Substitutions in a minibinder against RecX

The starting design is a 70-residue minibinder, rich in lysine and built around two helices. The prediction finds no reliable way for it to sit on its target, the regulatory protein RecX from Alphaproteobacteria. Every structure and binding effect described here comes from computation, not from measurement.

Target sequence, possibly one domain of the protein: MDHTMPQGTDGRRRFADTVRIEAMNGGFIRADEERRLLQDGMARYNLSLEEARGVLLSTVNDQGFSLQRATEAEIRDLILVQSARNRGRRLSKAEFQQAVEMYRAKTKGRVTVDEARLRVKAIMDENNVQPKRAGWVIRSRRWYNSIKAT

Starting binder sequence: NKRIKIIKRLKNELYRVRDEMLKYAYKFMETGDKKYKKISDKYHKEYIRLKRELEKEIEALKKALKKKKQ

Each variant makes one substitution in the current lead, meaning the best design so far, and is compared with it.

1. E59N, in the binder's second helix, leaves predicted binding as it is. The substitution trades a negative charge for a shorter, neutral amide, but neither design settles into a dependable pose, so there are no contacts to interpret. The starting design remains the current lead.

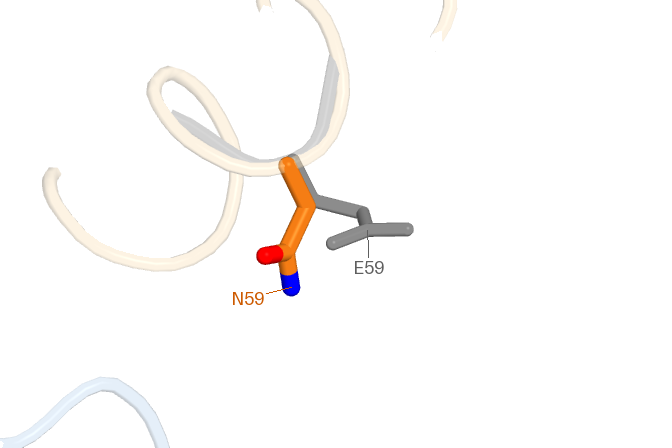
E59N with the old binder laid onto the new pose, the old side chain gray and the new one orange; target residues, blue in these close-ups, are too distant to be drawn here. These views use one predicted model apiece and draw its polar contacts as dashes; the text goes by what most predictions agree on, which may be fewer bonds.

2. The predicted effect of Y26D, in the first helix, is a large improvement. The binder now takes up a well-defined pose, with Asp26 lying against the target's Arg35 and hydrogen bonding to its Gln39. A small carboxylate plausibly suits this positive, polar patch better than a bulky aromatic ring. This variant becomes the current lead.

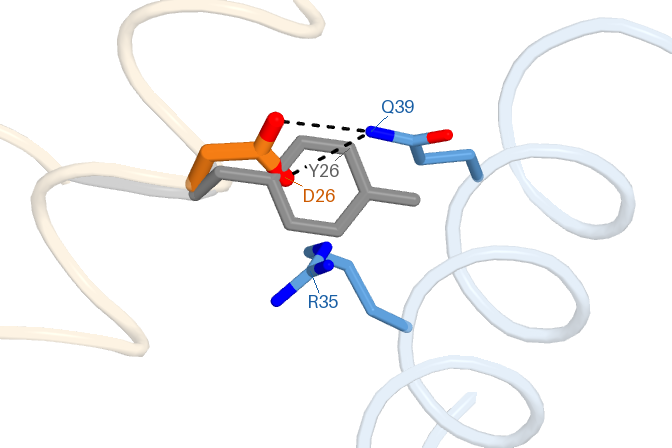
Y26D with the old binder laid onto the new pose, beside the target's Arg35 and Gln39.

3. With M29Y in place, modelled binding is about the same as for the current lead. Met29, in the first helix, rests on the target's Leu38 and Leu49. Tyrosine keeps Leu38, gives up Leu49 and reaches the target's Glu34, Arg35 and Arg69, with hydrogen bonds involving Arg69 and the backbone of Ala31. A longer list of contacts need not mean a better design, and Met29 stays.

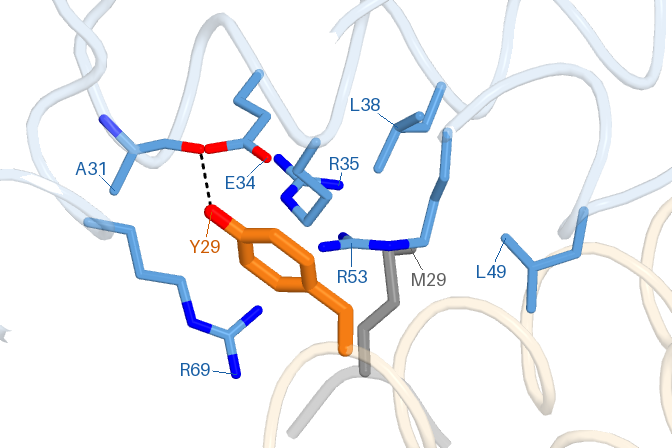
M29Y among the target's Ala31, Glu34, Arg35, Leu38, Leu49, Arg53 and Arg69.

4. What F28Y produces is essentially unaltered predicted binding. Either ring at this first-helix position leans on the target's Leu49, and the added hydroxyl finds no partner on the target. Elsewhere, the binder's His44 loses a hydrogen bond to the backbone of the target's Asn46, at no evident cost. Phe28 is retained.

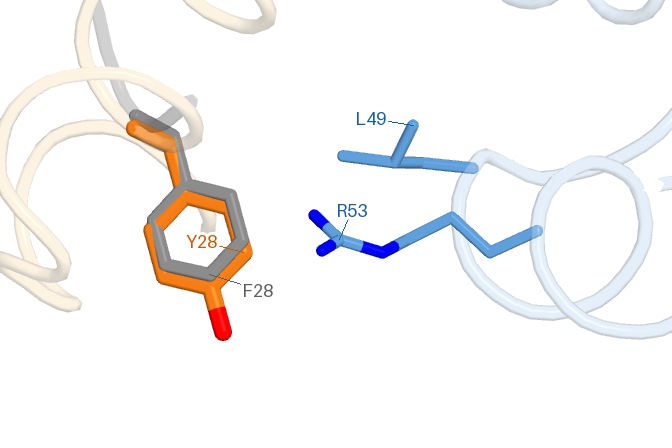
F28Y near the target's Leu49 and Arg53.

5. Benchmarked against the current lead, the M21V variant ranks far lower for predicted binding. Met21 extends from the first helix to the target's Met42 and Ala43, and with valine the binder no longer has a reliable pose. Valine is also hydrophobic, but it is shorter and branches next to the backbone, so it probably cannot make the same fit. Met21 stays.

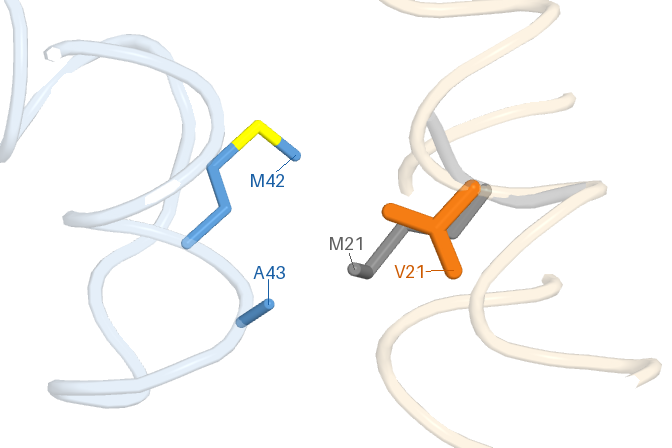
M21V laid onto the earlier design's pose, with the target's Met42 and Ala43.

6. M21I is strongly unfavorable in the prediction. Isoleucine is close to methionine in volume, yet the pose that sets position 21 on the target's Met42 and Ala43 again becomes uncertain. Both replacements are β-branched and suit a helix less well, which suggests that methionine's reach and flexible, unbranched shape matter more than hydrophobicity alone. The current lead is unchanged.

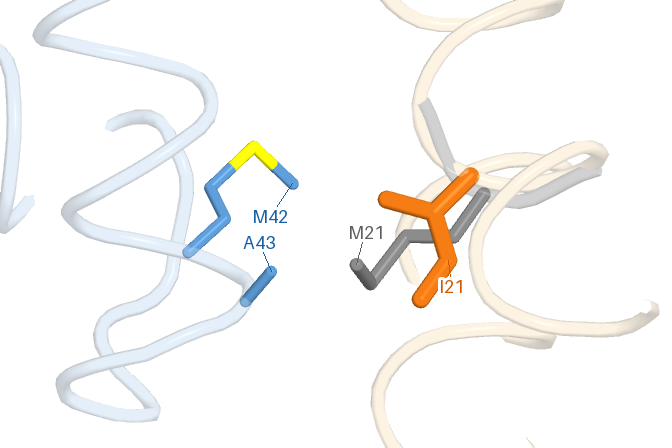
M21I laid onto the earlier design's pose, with the target's Met42 and Ala43.

7. L22A, in the first helix, weakens predicted binding. Leu22 covers the target's Gln39 and Met42, whereas alanine touches only Gln39, and the binder shifts. Its Arg18 and Asp19 pick up Gln39 and its Ala25 meets the target's Leu49, but Asp26, Met29 and His44 each lose a contact. Side-chain bulk here seems to help hold the helix in position, and the substitution is dropped.

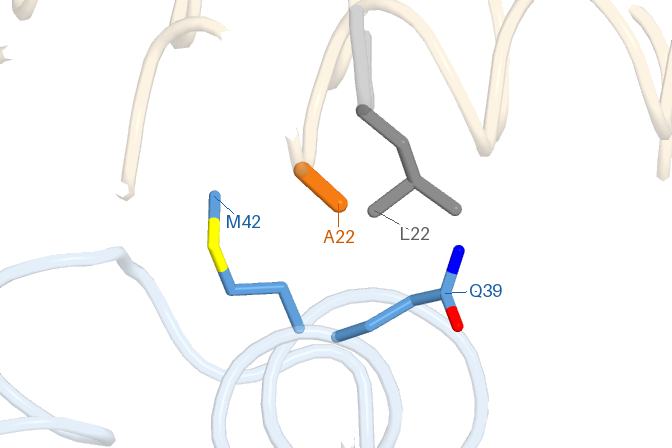
L22A facing the target's Gln39 and Met42.

8. The computed effect of K37E on binding is neutral. Lys37, in the second helix, forms a salt bridge with the target's Glu50. Glutamate instead pairs with the target's Arg53 and touches its Leu49, while several surrounding contacts rearrange. With both an acid and a base available on the target, reversing the charge apparently just exchanges one partner for another. Lys37 is kept.

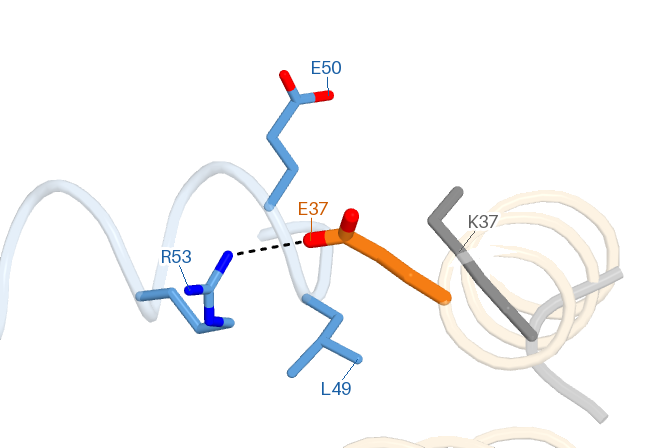
K37E near the target's Leu49, Glu50 and Arg53.

9. With A25V in place, predicted binding is much weaker than for the current lead. Ala25, in the first helix, sits directly against the target's Met42, and the valine variant has no trustworthy pose. The likely reason is crowding: where an alanine already touches the target, there may be little room for extra methyl groups. Ala25 stays.

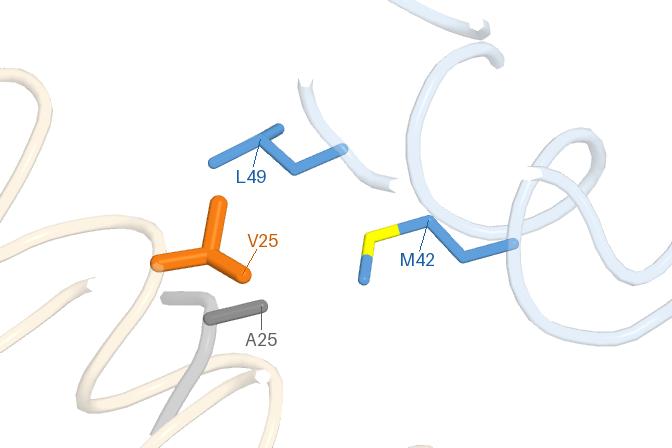
A25V beside the target's Met42 and Leu49.

10. What E55Y produces is tighter predicted binding. Glu55, in the second helix, only grazes Met5 in the target's N-terminal segment, while tyrosine packs properly against it. The binder's Arg52 also gains contact with Met5 and a hydrogen bond to the target's Gln7. An aromatic face is a natural partner for methionine, which may explain the gain. This variant becomes the current lead.

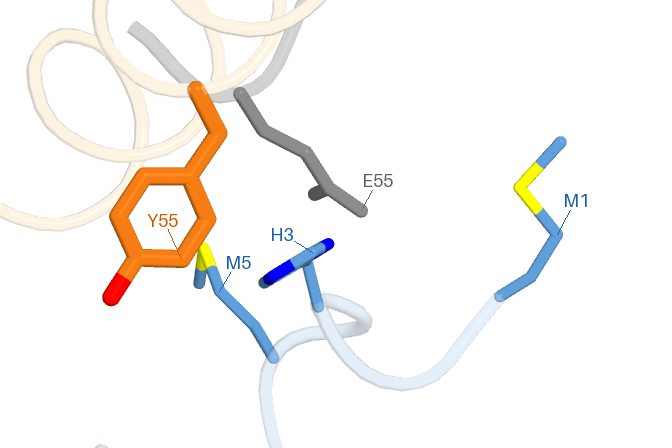
E55Y with the target's Met1, His3 and Met5.

11. Against the current lead, the M29K variant ranks far lower for modelled binding. Met29 lies on the target's Leu38 and Leu49, and with lysine no dependable pose remains. Lysine is similarly long and flexible, but it would bring a positive charge to a hydrophobic patch bordered by arginines. Since tyrosine is tolerated, charge is a likelier problem than size. Met29 is retained.

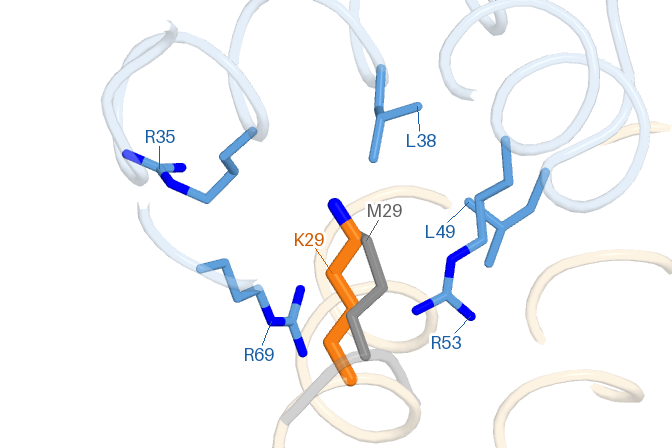
M29K laid onto the earlier design's pose, among the target's Arg35, Leu38, Leu49, Arg53 and Arg69.

12. E59N, now made in the current lead, is favorable in the prediction. Glu59 hydrogen bonds to the target's His3, whereas asparagine bonds to that residue's backbone and lies against the target's Asp2. The binder's Ile58 also gains contact with His3, and its Lys62 bonds to the backbone of the target's Met1. Removing a negative charge near Asp2 probably helps. The same substitution makes no difference in variant 1, presumably because that binder has no settled interface to refine. This variant becomes the current lead.

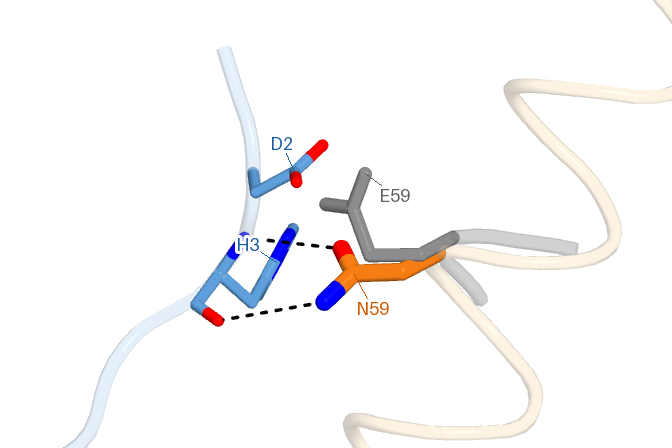
E59N beside the target's Asp2 and His3.

13. H44F, in the second helix, greatly weakens predicted binding. His44 fits against the target's loop at Leu47 and Ser48 and hydrogen bonds to the backbone of Leu47. With phenylalanine the pose becomes unreliable. The larger ring has no nitrogen to make that bond, so it may leave a backbone group covered but unpartnered. His44 stays.

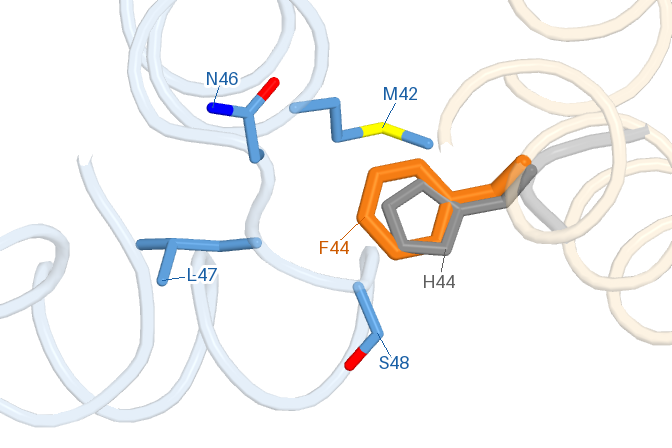
H44F laid onto the earlier design's pose, with the target's Met42, Asn46, Leu47 and Ser48.

14. The predicted effect of Y47F is neutral. Tyr47, in the second helix, rests on the target's Ala43 and hydrogen bonds to its backbone. Phenylalanine keeps the packing without the bond, and elsewhere the binder's Asp26 gains a salt bridge with the target's Arg35. The hydroxyl appears dispensable, a reminder that hydrogen bonds differ in worth. The current lead keeps Tyr47.

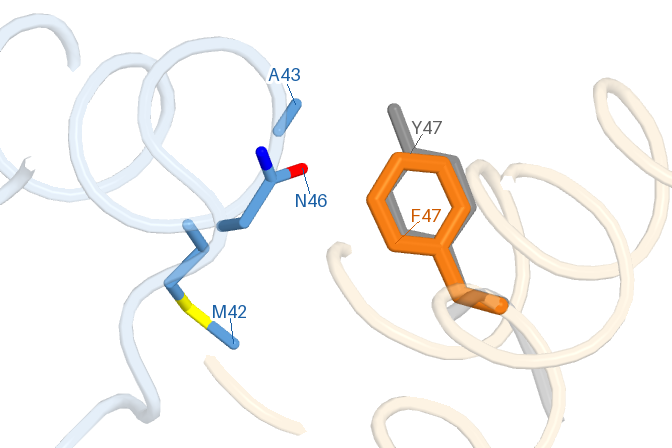
Y47F near the target's Met42, Ala43 and Asn46.

15. With K51D in place, computed binding is far weaker than for the current lead. Lys51, in the second helix, lies along the target's Met5 and hydrogen bonds to both Asn46 and the backbone of Ala43. The aspartate variant has no reliable pose. Aspartate is short, negative and unable to donate these bonds, so it probably replaces none of lysine's roles. Lys51 is kept.

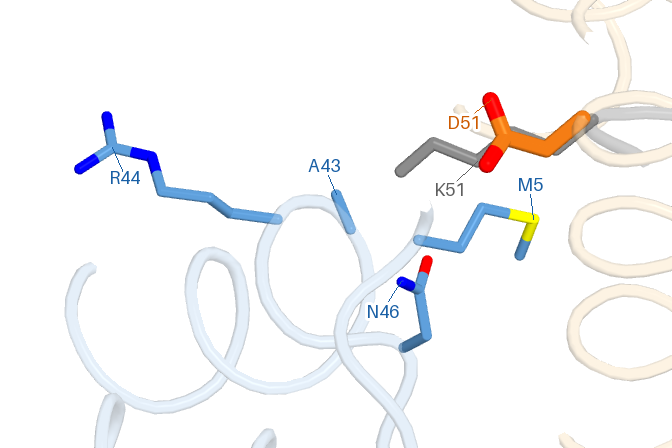
K51D laid onto the earlier design's pose, with the target's Met5, Ala43, Arg44 and Asn46.

16. What F28S produces is roughly unaltered predicted binding. Serine scarcely reaches the target's Leu49, on which Phe28 rests. However, the binder's Met29 picks up that leucine, its Asp26 forms a salt bridge with the target's Arg35, and its His44 bonds to the backbone of the target's Asn46. Since tyrosine and serine are both tolerated, position 28 looks peripheral. Phe28 stays.

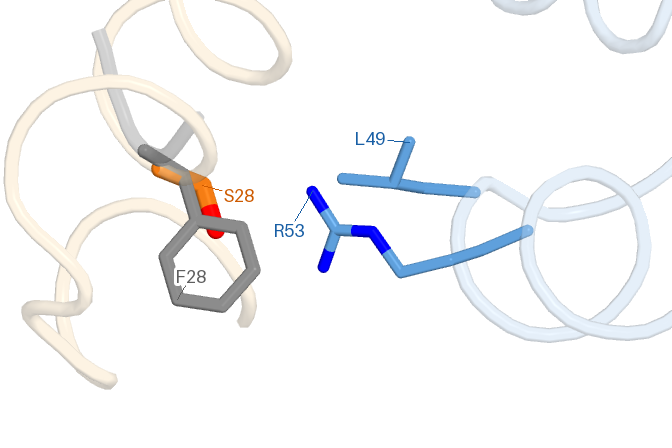
F28S near the target's Leu49 and Arg53.

17. Benchmarked against the current lead, the K51Q variant ranks far lower for predicted binding. Glutamine preserves the contact with the target's Met5 and the hydrogen bond to its Asn46, but not the bond to the Ala43 backbone. The binder's His44 and Lys62 also lose contacts, while its Met29 and Lys37 gain some. Ala43 lies near the end of a target helix, where backbone carbonyls welcome a positive charge. Taken with the aspartate result, this suggests that lysine's charge and reach are what count. Lys51 stays.

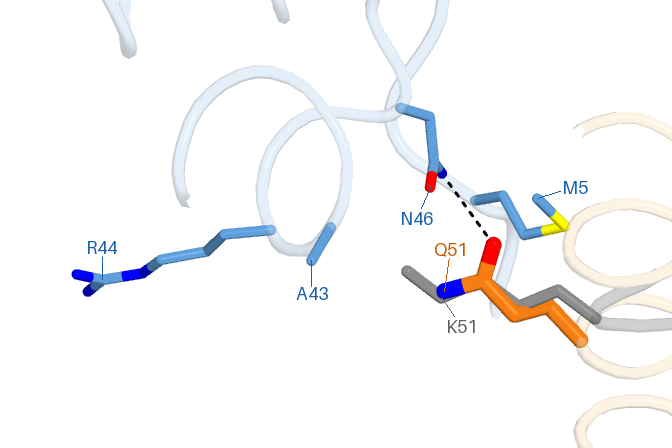
K51Q with the target's Met5, Ala43, Arg44 and Asn46.

18. L22Y is favorable in the prediction. Leu22 touches the target's Gln39 and Met42, while tyrosine spans Gln39 and Ala43. The binder's His44 trades contact with the target's Ser48 for packing on Met42 and a hydrogen bond to its backbone, and the binder's Met29 reaches the target's Arg53. Given the loss with alanine, a broad side chain over this helix seems to seat the binder better. This variant becomes the current lead.

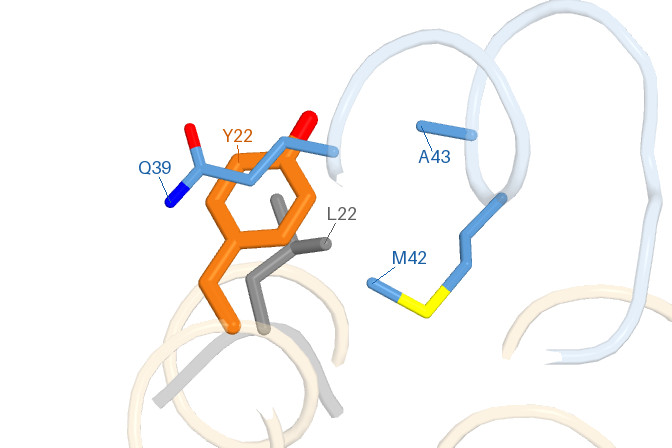
L22Y facing the target's Gln39, Met42 and Ala43.

19. H44F, repeated in this new setting, again greatly weakens predicted binding. His44 now packs against the target's Met42 and Leu47 and hydrogen bonds to the backbone of each, and phenylalanine once more leaves the binder without a dependable pose. The repeat supports the inference that this site needs a polar ring. His44 is retained.

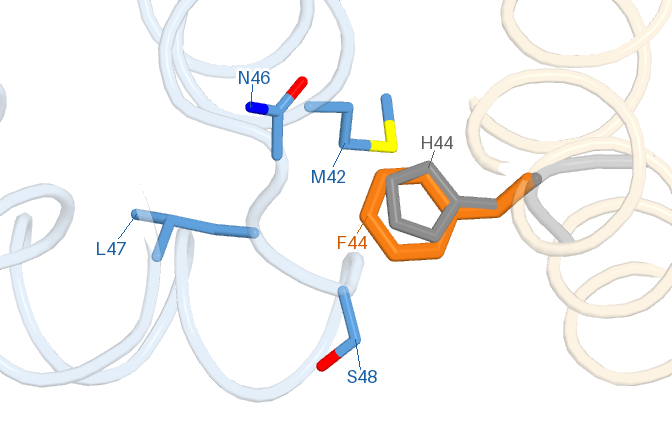
H44F laid onto the earlier design's pose, with the target's Met42, Asn46, Leu47 and Ser48.

The best design overall is variant 18, which carries Y26D, E55Y, E59N and L22Y. It ranks far above the starting design for predicted binding, and its interface is modelled with confidence.

Final binder sequence: NKRIKIIKRLKNELYRVRDEMYKYADKFMETGDKKYKKISDKYHKEYIRLKRELYKEINALKKALKKKKQ

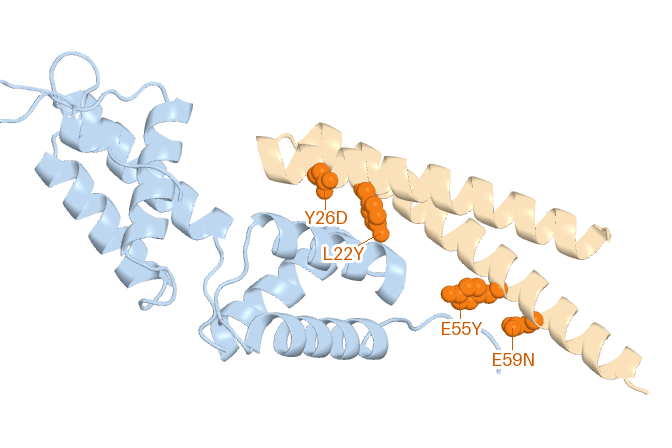
The whole final complex, with the target pale blue, the binder pale orange and the side chains that differ from the start as orange spheres.

The predictions favor a binder whose first helix covers the target surface from Arg35 to Ala43, along with Leu49. On that helix they favor flexible methionine at position 21 and small alanine at 25, both against the target's Met42, and a broad tyrosine at 22 over the target's Gln39 and Ala43. Position 26 does best with aspartate beside the target's Arg35 and Gln39, and position 29 with an uncharged methionine or tyrosine on its Leu38.

On the second helix, the predictions favor side chains that can bond to the target's backbone: histidine at 44 for Met42 and Leu47, and lysine at 51 for Ala43. Further along, tyrosine at 55 and neutral asparagine at 59 suit the target's N-terminal segment, from Asp2 to Met5. There is more freedom at binder position 28, at 37, which accepts either charge, and at 47, which can spare its hydroxyl.

The changes to avoid, going by these predictions, are β-branched side chains at binder positions 21 and 25, trimming 22 to alanine, lysine at 29, phenylalanine at 44, and giving up the long, positive side chain at 51.